Designing a minibinder against the flavoprotein NrdI

How does a small protein hold a surface that mixes greasy side chains, carboxylates and exposed backbone? Nonpolar groups gain from burial, whereas polar groups give up water and need a partner in return. That is the problem at this site on NrdI, the class Ib ribonucleoside-diphosphate reductase assembly flavoprotein from Erysipelotrichales.

Target sequence: MKVVYASRTGNVQLMIDQLLISESLQIKTGKEIVSEPYLLFTYTDGYGEVPIEVSDFLTNNSNFIQGVIVSGDKGYGEAFCKAGDIISQEFDVPCLYRFENNGTDADVSAIQDIIDNV

Starting binder, 74 residues: GPPVKMRVRAKIDGDKLLIVFNVSNVDEEEALEFAEEWLRENYLDRYFEILVVREAGPGQWIVKVAIPKEGYEN

Predicted structure:
Amino acid sequence: MKVVYASRTGNVQLMIDQLLISESLQIKTGKEIVSEPYLLFTYTDGYGEVPIEVSDFLTNNSNFIQGVIVSGDKGYGEAFCKAGDIISQEFDVPCLYRFENNGTDADVSAIQDIIDNV
Amino acid sequence: GPPVKMRVRAKIDGDKLLIVFNVSNVDEEEALEFAEEWLRENYLDRYFEILVVREAGPGQWIVKVAIPKEGYEN
């Protein structure tokens, strides 16, 4: 399964670095193109927003998204990981996992199982 | 100081063996030394490529390596 991710402050990057995957695609501009099934890893921007580079990427890459994994900050209450909910609803894909900030060892194990079994 | 801890996870991914070391109570150089010693003990002097060296927190380092399929079948 292809992994595509966005990371601004390193939270998502550290999760990706701990996964047993040989390669991944970082969304930097939103103009990247993916022509195979993929899982999207994103952070939550501002008060529960989809990051602009992720929104731009999905404009042209929605055909192959299989699910979203999202980082957030529980200090935002109802806005925690809301970017994942927005993407899930808009593109009709599951929000497969929600984790806080850079995650825990248990989060790494759970996410690795998701990647291995989708 | 506190003892060094190292957790190792591994998976075959296509034509490579991927190995992730999570090493605690070390600095960067020590993390690499522990990972490399583990690789020497388990894969002898097989070629490996370091993919990631990342500080995950104070004294905690992630080291990810790849061994080409030929390098781990012996």

All structures and binding outcomes here are computed, with no experimental measurement behind them. The binder lays four strands against a target helix carrying L14, D17 and Q18, the following loop from L19 to S22, and helical residues D105 and D116. Each design is compared with the incumbent, the best so far, and every replacement is in the binder.

How should the R7H and K64W design rank against the starting binder?

Prediction: Far below it, with no reliable bound arrangement. Binder R7 on strand 1 forms a salt bridge with target D105, while K64 on strand 4 rests on target D17 and hydrogen-bonds to the backbone of I16, D17, L19 and I21. A bulky tryptophan probably cannot stand in for lysine's compact ammonium group, although the histidine may share the blame.

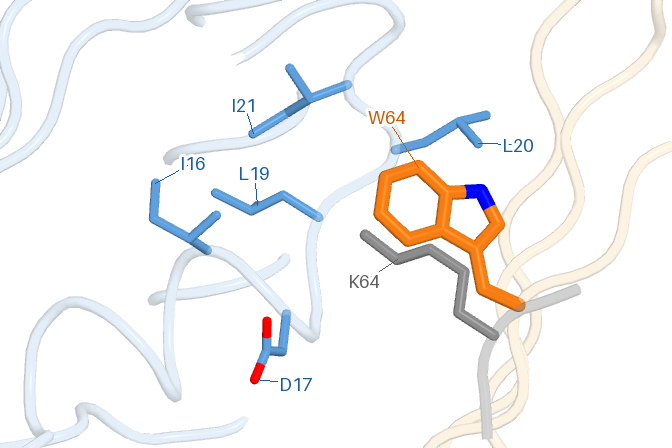
K64W beside target I16, D17, L19, L20 and I21, with the old side chain gray, the new one orange and target residues blue. The close-ups each come from a single predicted structure, whose polar contacts are dashed; the text follows the consensus of the predictions, so the two can differ.

Following K11T and R54K, how does binding compare with the incumbent's?

Prediction: It is much worse, and the binder's placement becomes uncertain. In the incumbent, K11 on strand 1 lies against target L20 and pairs with D116, and R54 on strand 3 pairs with target D17. Threonine loses both reach and charge, while lysine keeps the charge but lacks arginine's broad hydrogen-bonding head. Either could matter.

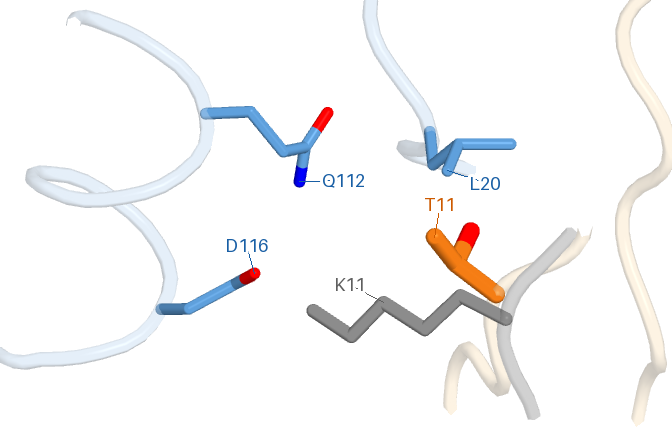
K11T near target L20, Q112 and D116, with the variant laid onto the earlier design's pose.

What is the call on M6I and R9K: keep, cut or indifferent?

Prediction: Cut, as binding worsens. Binder position 6 has no steady target contact with either side chain. R9, also on strand 1, hydrogen-bonds to the backbone of target Q18 and leans on L20, and lysine trades both for a hydrogen bond to target S109. This suggests that positive charge alone is not enough here.

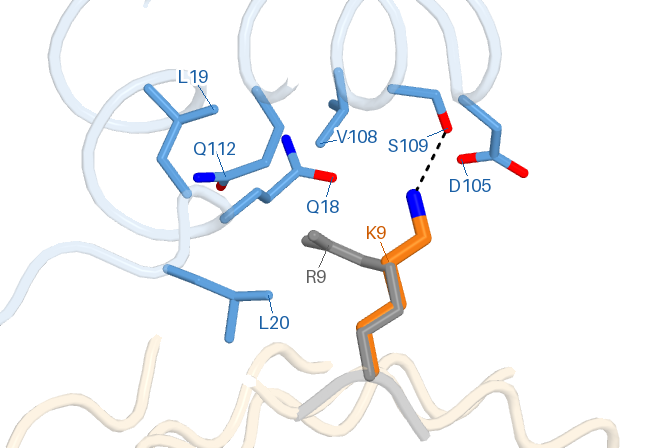
R9K with target Q18, L20, S109 and nearby residues.

Would you expect A10S and Y47L to help the binder engage the target?

Prediction: Yes, they should help, and this design becomes the incumbent. Binder position 10 on strand 1 only grazes target L20 as alanine or serine, and loop position 47 makes no lasting target contact before or after. The contacts do not explain the gain.

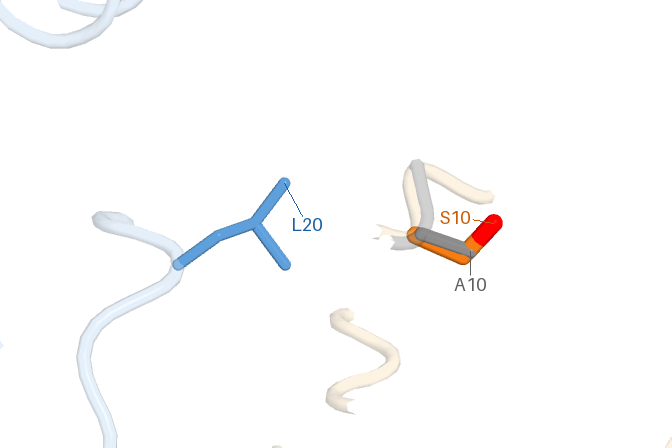
A10S next to target L20.

Would swapping the incumbent for the R7S and A56M design improve binding?

Prediction: No, it is a lateral change, so the incumbent stays. Serine gives up the salt bridge to target D105. On strand 3, methionine keeps alanine's contact with target L14 and extends to Q18. Binder R54 also gains contact with L14, while K64 loses its bond to the target I21 backbone. Gains may offset losses, or the D105 bridge may be worth little.

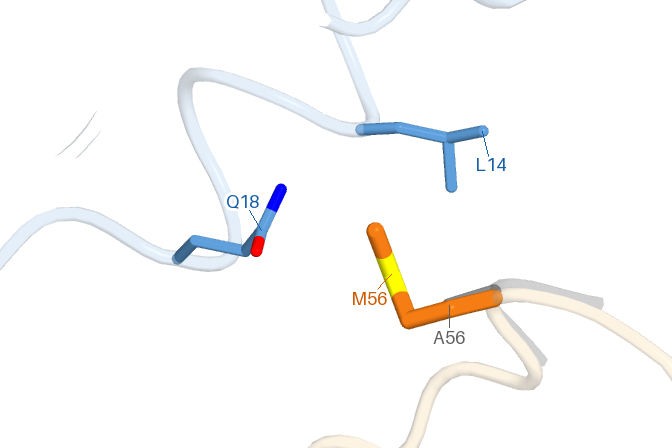
A56M beside target L14 and Q18.

Where should the D13E and E55Q design rank against the incumbent?

Prediction: About level with it, and neither replacement is adopted. Binder D13 on strand 1 hydrogen-bonds to target S22. The longer glutamate keeps that bond, adds the S22 backbone and touches I21. Q55 on strand 3 just brushes target L14, and binder K11 loses its packing against D116. The added contacts bring no clear net benefit.

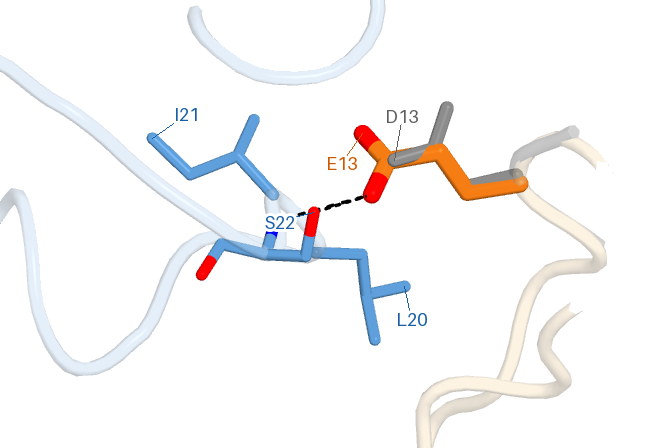
D13E with target L20, I21 and S22.

With R9H and L18F, how does the binder compare with the incumbent?

Prediction: It binds far worse, with no dependable docking position. Histidine is probably too short to copy the bond from binder R9 to the target Q18 backbone. Binder L18 on strand 2 nestles against target L20, I21 and S22, where a rigid aromatic ring may fit poorly. The two effects cannot be separated.

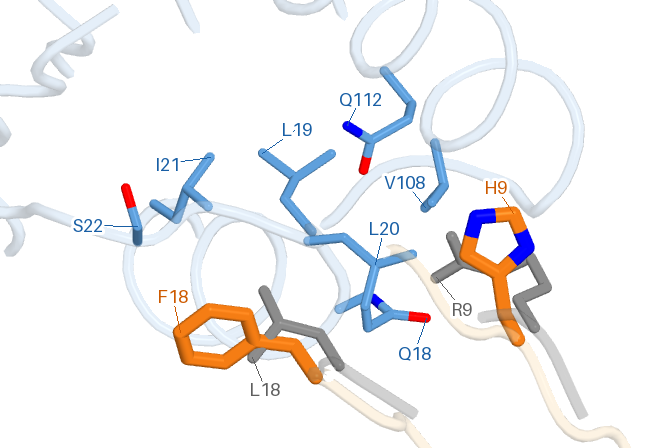
R9H and L18F among target residues including Q18, L20, I21 and S22.

Keep, cut or indifferent: what about D13L and N22L?

Prediction: Cut, because binding weakens. Binder L13 touches target I21 and S22 but cannot supply aspartate's hydrogen bond, a plausible cost. Binder position 22 on strand 2 stays at the fringe of target Q18 and D105. Elsewhere, binder K11, L18 and A56 lose packing on target D116, S22 and L14 respectively, while R54 gains it on L14 and I62 on D17.

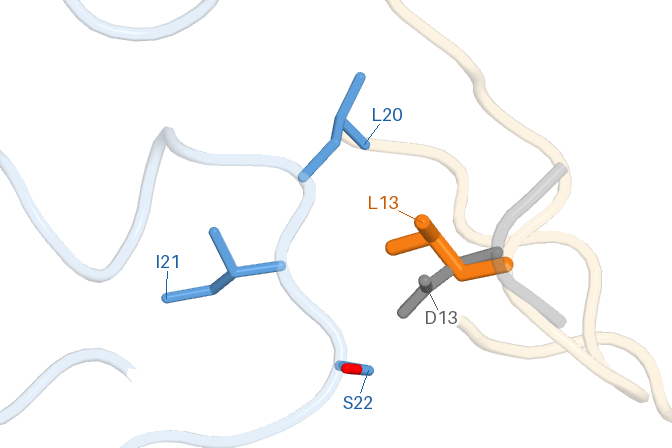
D13L against target L20, I21 and S22.

Should L18R and R54G help the binder engage its target?

Prediction: No, they should hinder it severely, and no convincing complex emerges. Arginine brings a charge to where binder L18 meets the largely nonpolar target stretch of L20, I21 and S22. Glycine removes the side chain that pairs with target D17 and may also loosen strand 3. Both are plausible causes.

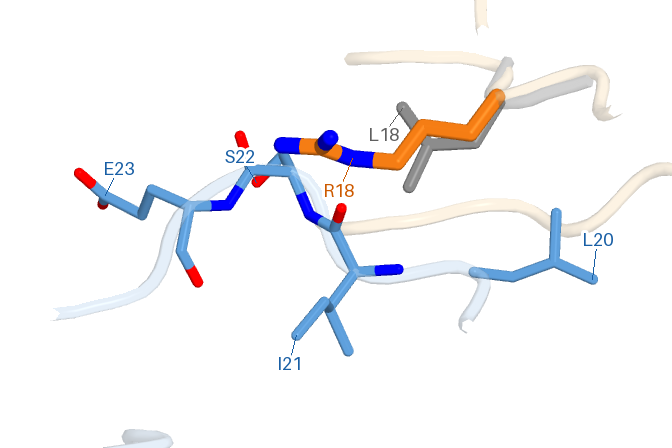
L18R near target L20, I21, S22 and E23, with the variant laid onto the earlier design's pose.

Would trading the incumbent for the R7H and R54Y design be an improvement?

Prediction: No, it is a large setback, leaving the binding geometry unresolved. Both binder arginines form salt bridges, to target D105 and D17, and neither tyrosine nor a mostly neutral histidine is a good substitute. Since R7S was tolerated alongside A56M, suspicion leans toward position 54, though R7H has not been tested alone.

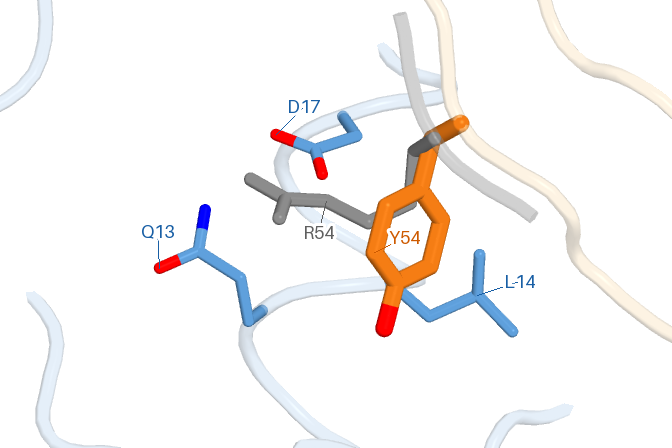
R54Y beside target Q13, L14 and D17.

How should the R7L and L18I design be ranked against the incumbent?

Prediction: Above it, so both replacements join A10S and Y47L. Binder L7 has no steady target contact, which shows that the design can improve without the D105 salt bridge. Binder I18 meets the same target L20, I21 and S22 as leucine did. Its beta-branched side chain generally suits strands and may steady this one, but the contacts alone do not account for the gain.

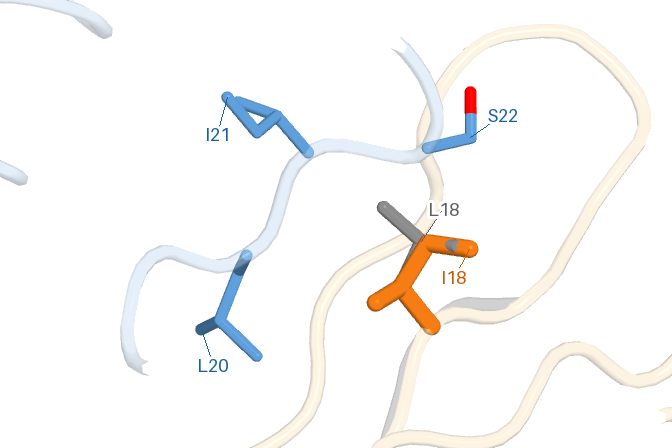
L18I against target L20, I21 and S22.

Following L7Y and R9S, how does binding compare with the incumbent's?

Prediction: It is far worse. Binder Y7, like leucine, finds no steady partner on the target. S9 still touches target L20 but loses arginine's hydrogen bond to the Q18 backbone. That bond also disappears with R9K, making it a likely contributor, though an indirect effect of tyrosine remains possible.

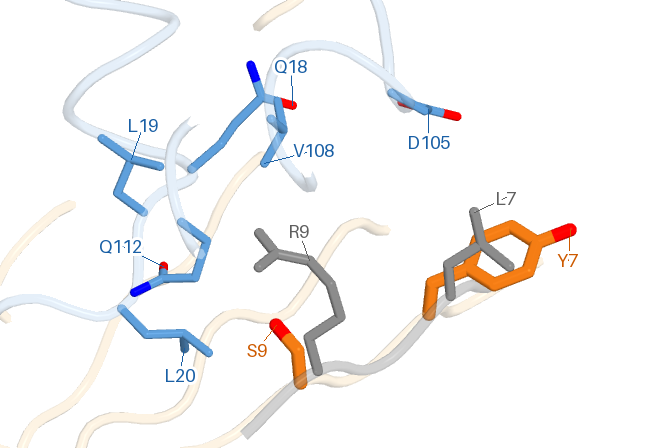
R9S and L7Y with target Q18, L20, D105 and nearby residues.

What is your call on S10T and I18L: keep, cut or indifferent?

Prediction: Cut, since binding declines. Binder T10 skims target L20 just as serine does, and binder L18 meets the same target L20, I21 and S22 as isoleucine. The contacts offer no explanation, but the result fits a preference for isoleucine at position 18.

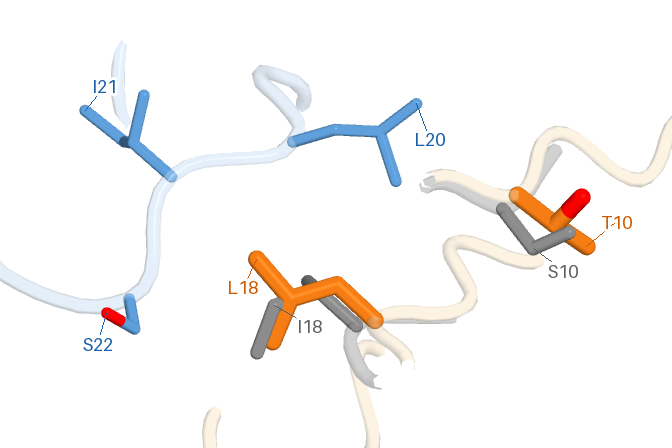
I18L and S10T near target L20, I21 and S22.

Would you expect L7V and I62D to aid engagement?

Prediction: No, they should hinder it greatly, and the binder finds no trustworthy placement. Binder L7 has no steady contact to lose, whereas I62 on strand 4 rests against target Q18. Aspartate removes that nonpolar surface and puts negative charge near target D17, so it is the likelier cause.

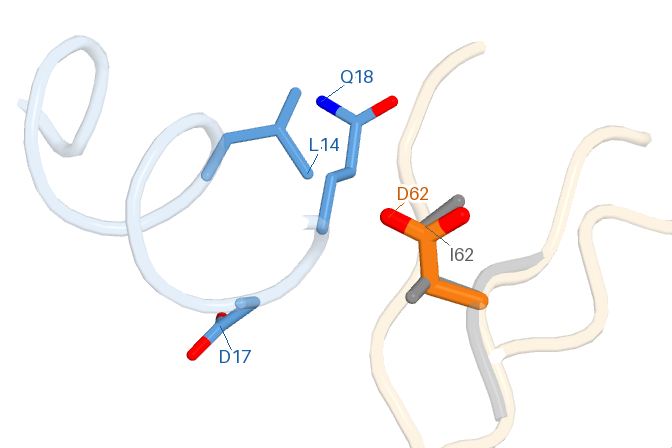
I62D near target L14, D17 and Q18, with the variant laid onto the earlier design's pose.

Would adding D13E and E55Q to the present incumbent improve binding?

Prediction: Yes, it is an improvement, and both are carried forward. Binder E13 keeps the hydrogen bonds that aspartate now makes to target S22 and its backbone, and adds packing on I21 as binder I18 loses it. Q55 has no steady target contact. The same pair was neutral before R7L and L18I, so its value seems to depend on the surrounding sequence.

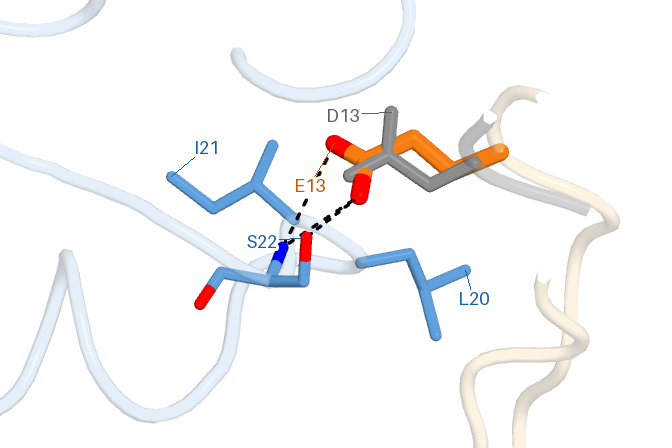
D13E beside target L20, I21 and S22.

How should the L7K and I18L design rank against the incumbent?

Prediction: Below it, so the incumbent stands. Binder L7 only brushes target D105, and lysine restores a salt bridge there. Binder L18 adds contact with target I21 while keeping L20 and S22, but binder L51 loses its contact with S22. An exposed salt bridge may barely repay the cost of shedding water, and the return to leucine again accompanies a decline.

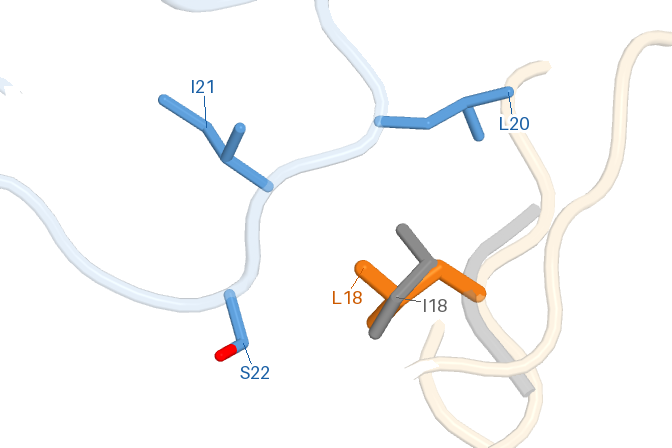
I18L with target L20, I21 and S22.

The best design overall carries R7L, A10S, D13E, L18I, Y47L and E55Q. It is predicted to bind far better than the starting binder, with a confidently modelled interface.

Final sequence: GPPVKMLVRSKIEGDKLIIVFNVSNVDEEEALEFAEEWLRENYLDRLFEILVVRQAGPGQWIVKVAIPKEGYEN

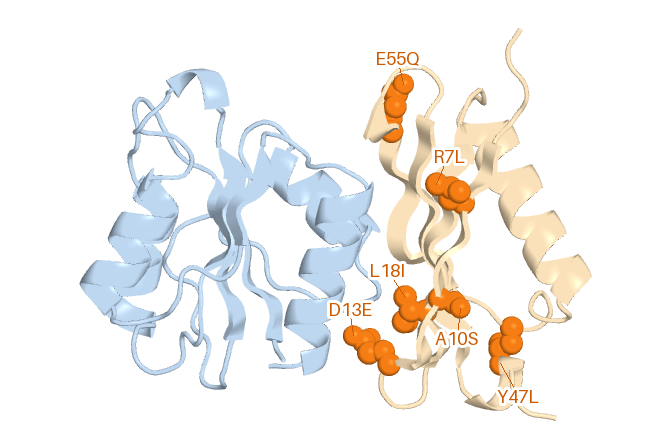
The final complex, with the target pale blue, the binder pale orange and side chains that differ from the start as orange spheres.

What does this target want from a binder? The predictions favor long, positively charged side chains at specific sites: binder R9 for the target Q18 backbone, K11 for D116, R54 for D17, and K64 for the backbone of I16, D17, L19 and I21. They also favor aliphatic packing, with binder I18 and V20 on target L20, V52 on D17, I62 on Q18, A56 on L14 and L51 on S22. At binder position 13 they favor a hydrogen-bonding residue for target S22, preferably glutamate once L7 and I18 are present. A salt bridge to target D105 appears dispensable.

The predictions argue against replacing binder R9, K11, R54 or K64, even with a like charge where that was tried. They also discourage aromatic or charged side chains at 18, leucine at 13 and an acid at 62. Because every design changes two residues together, each single-position preference remains an inference.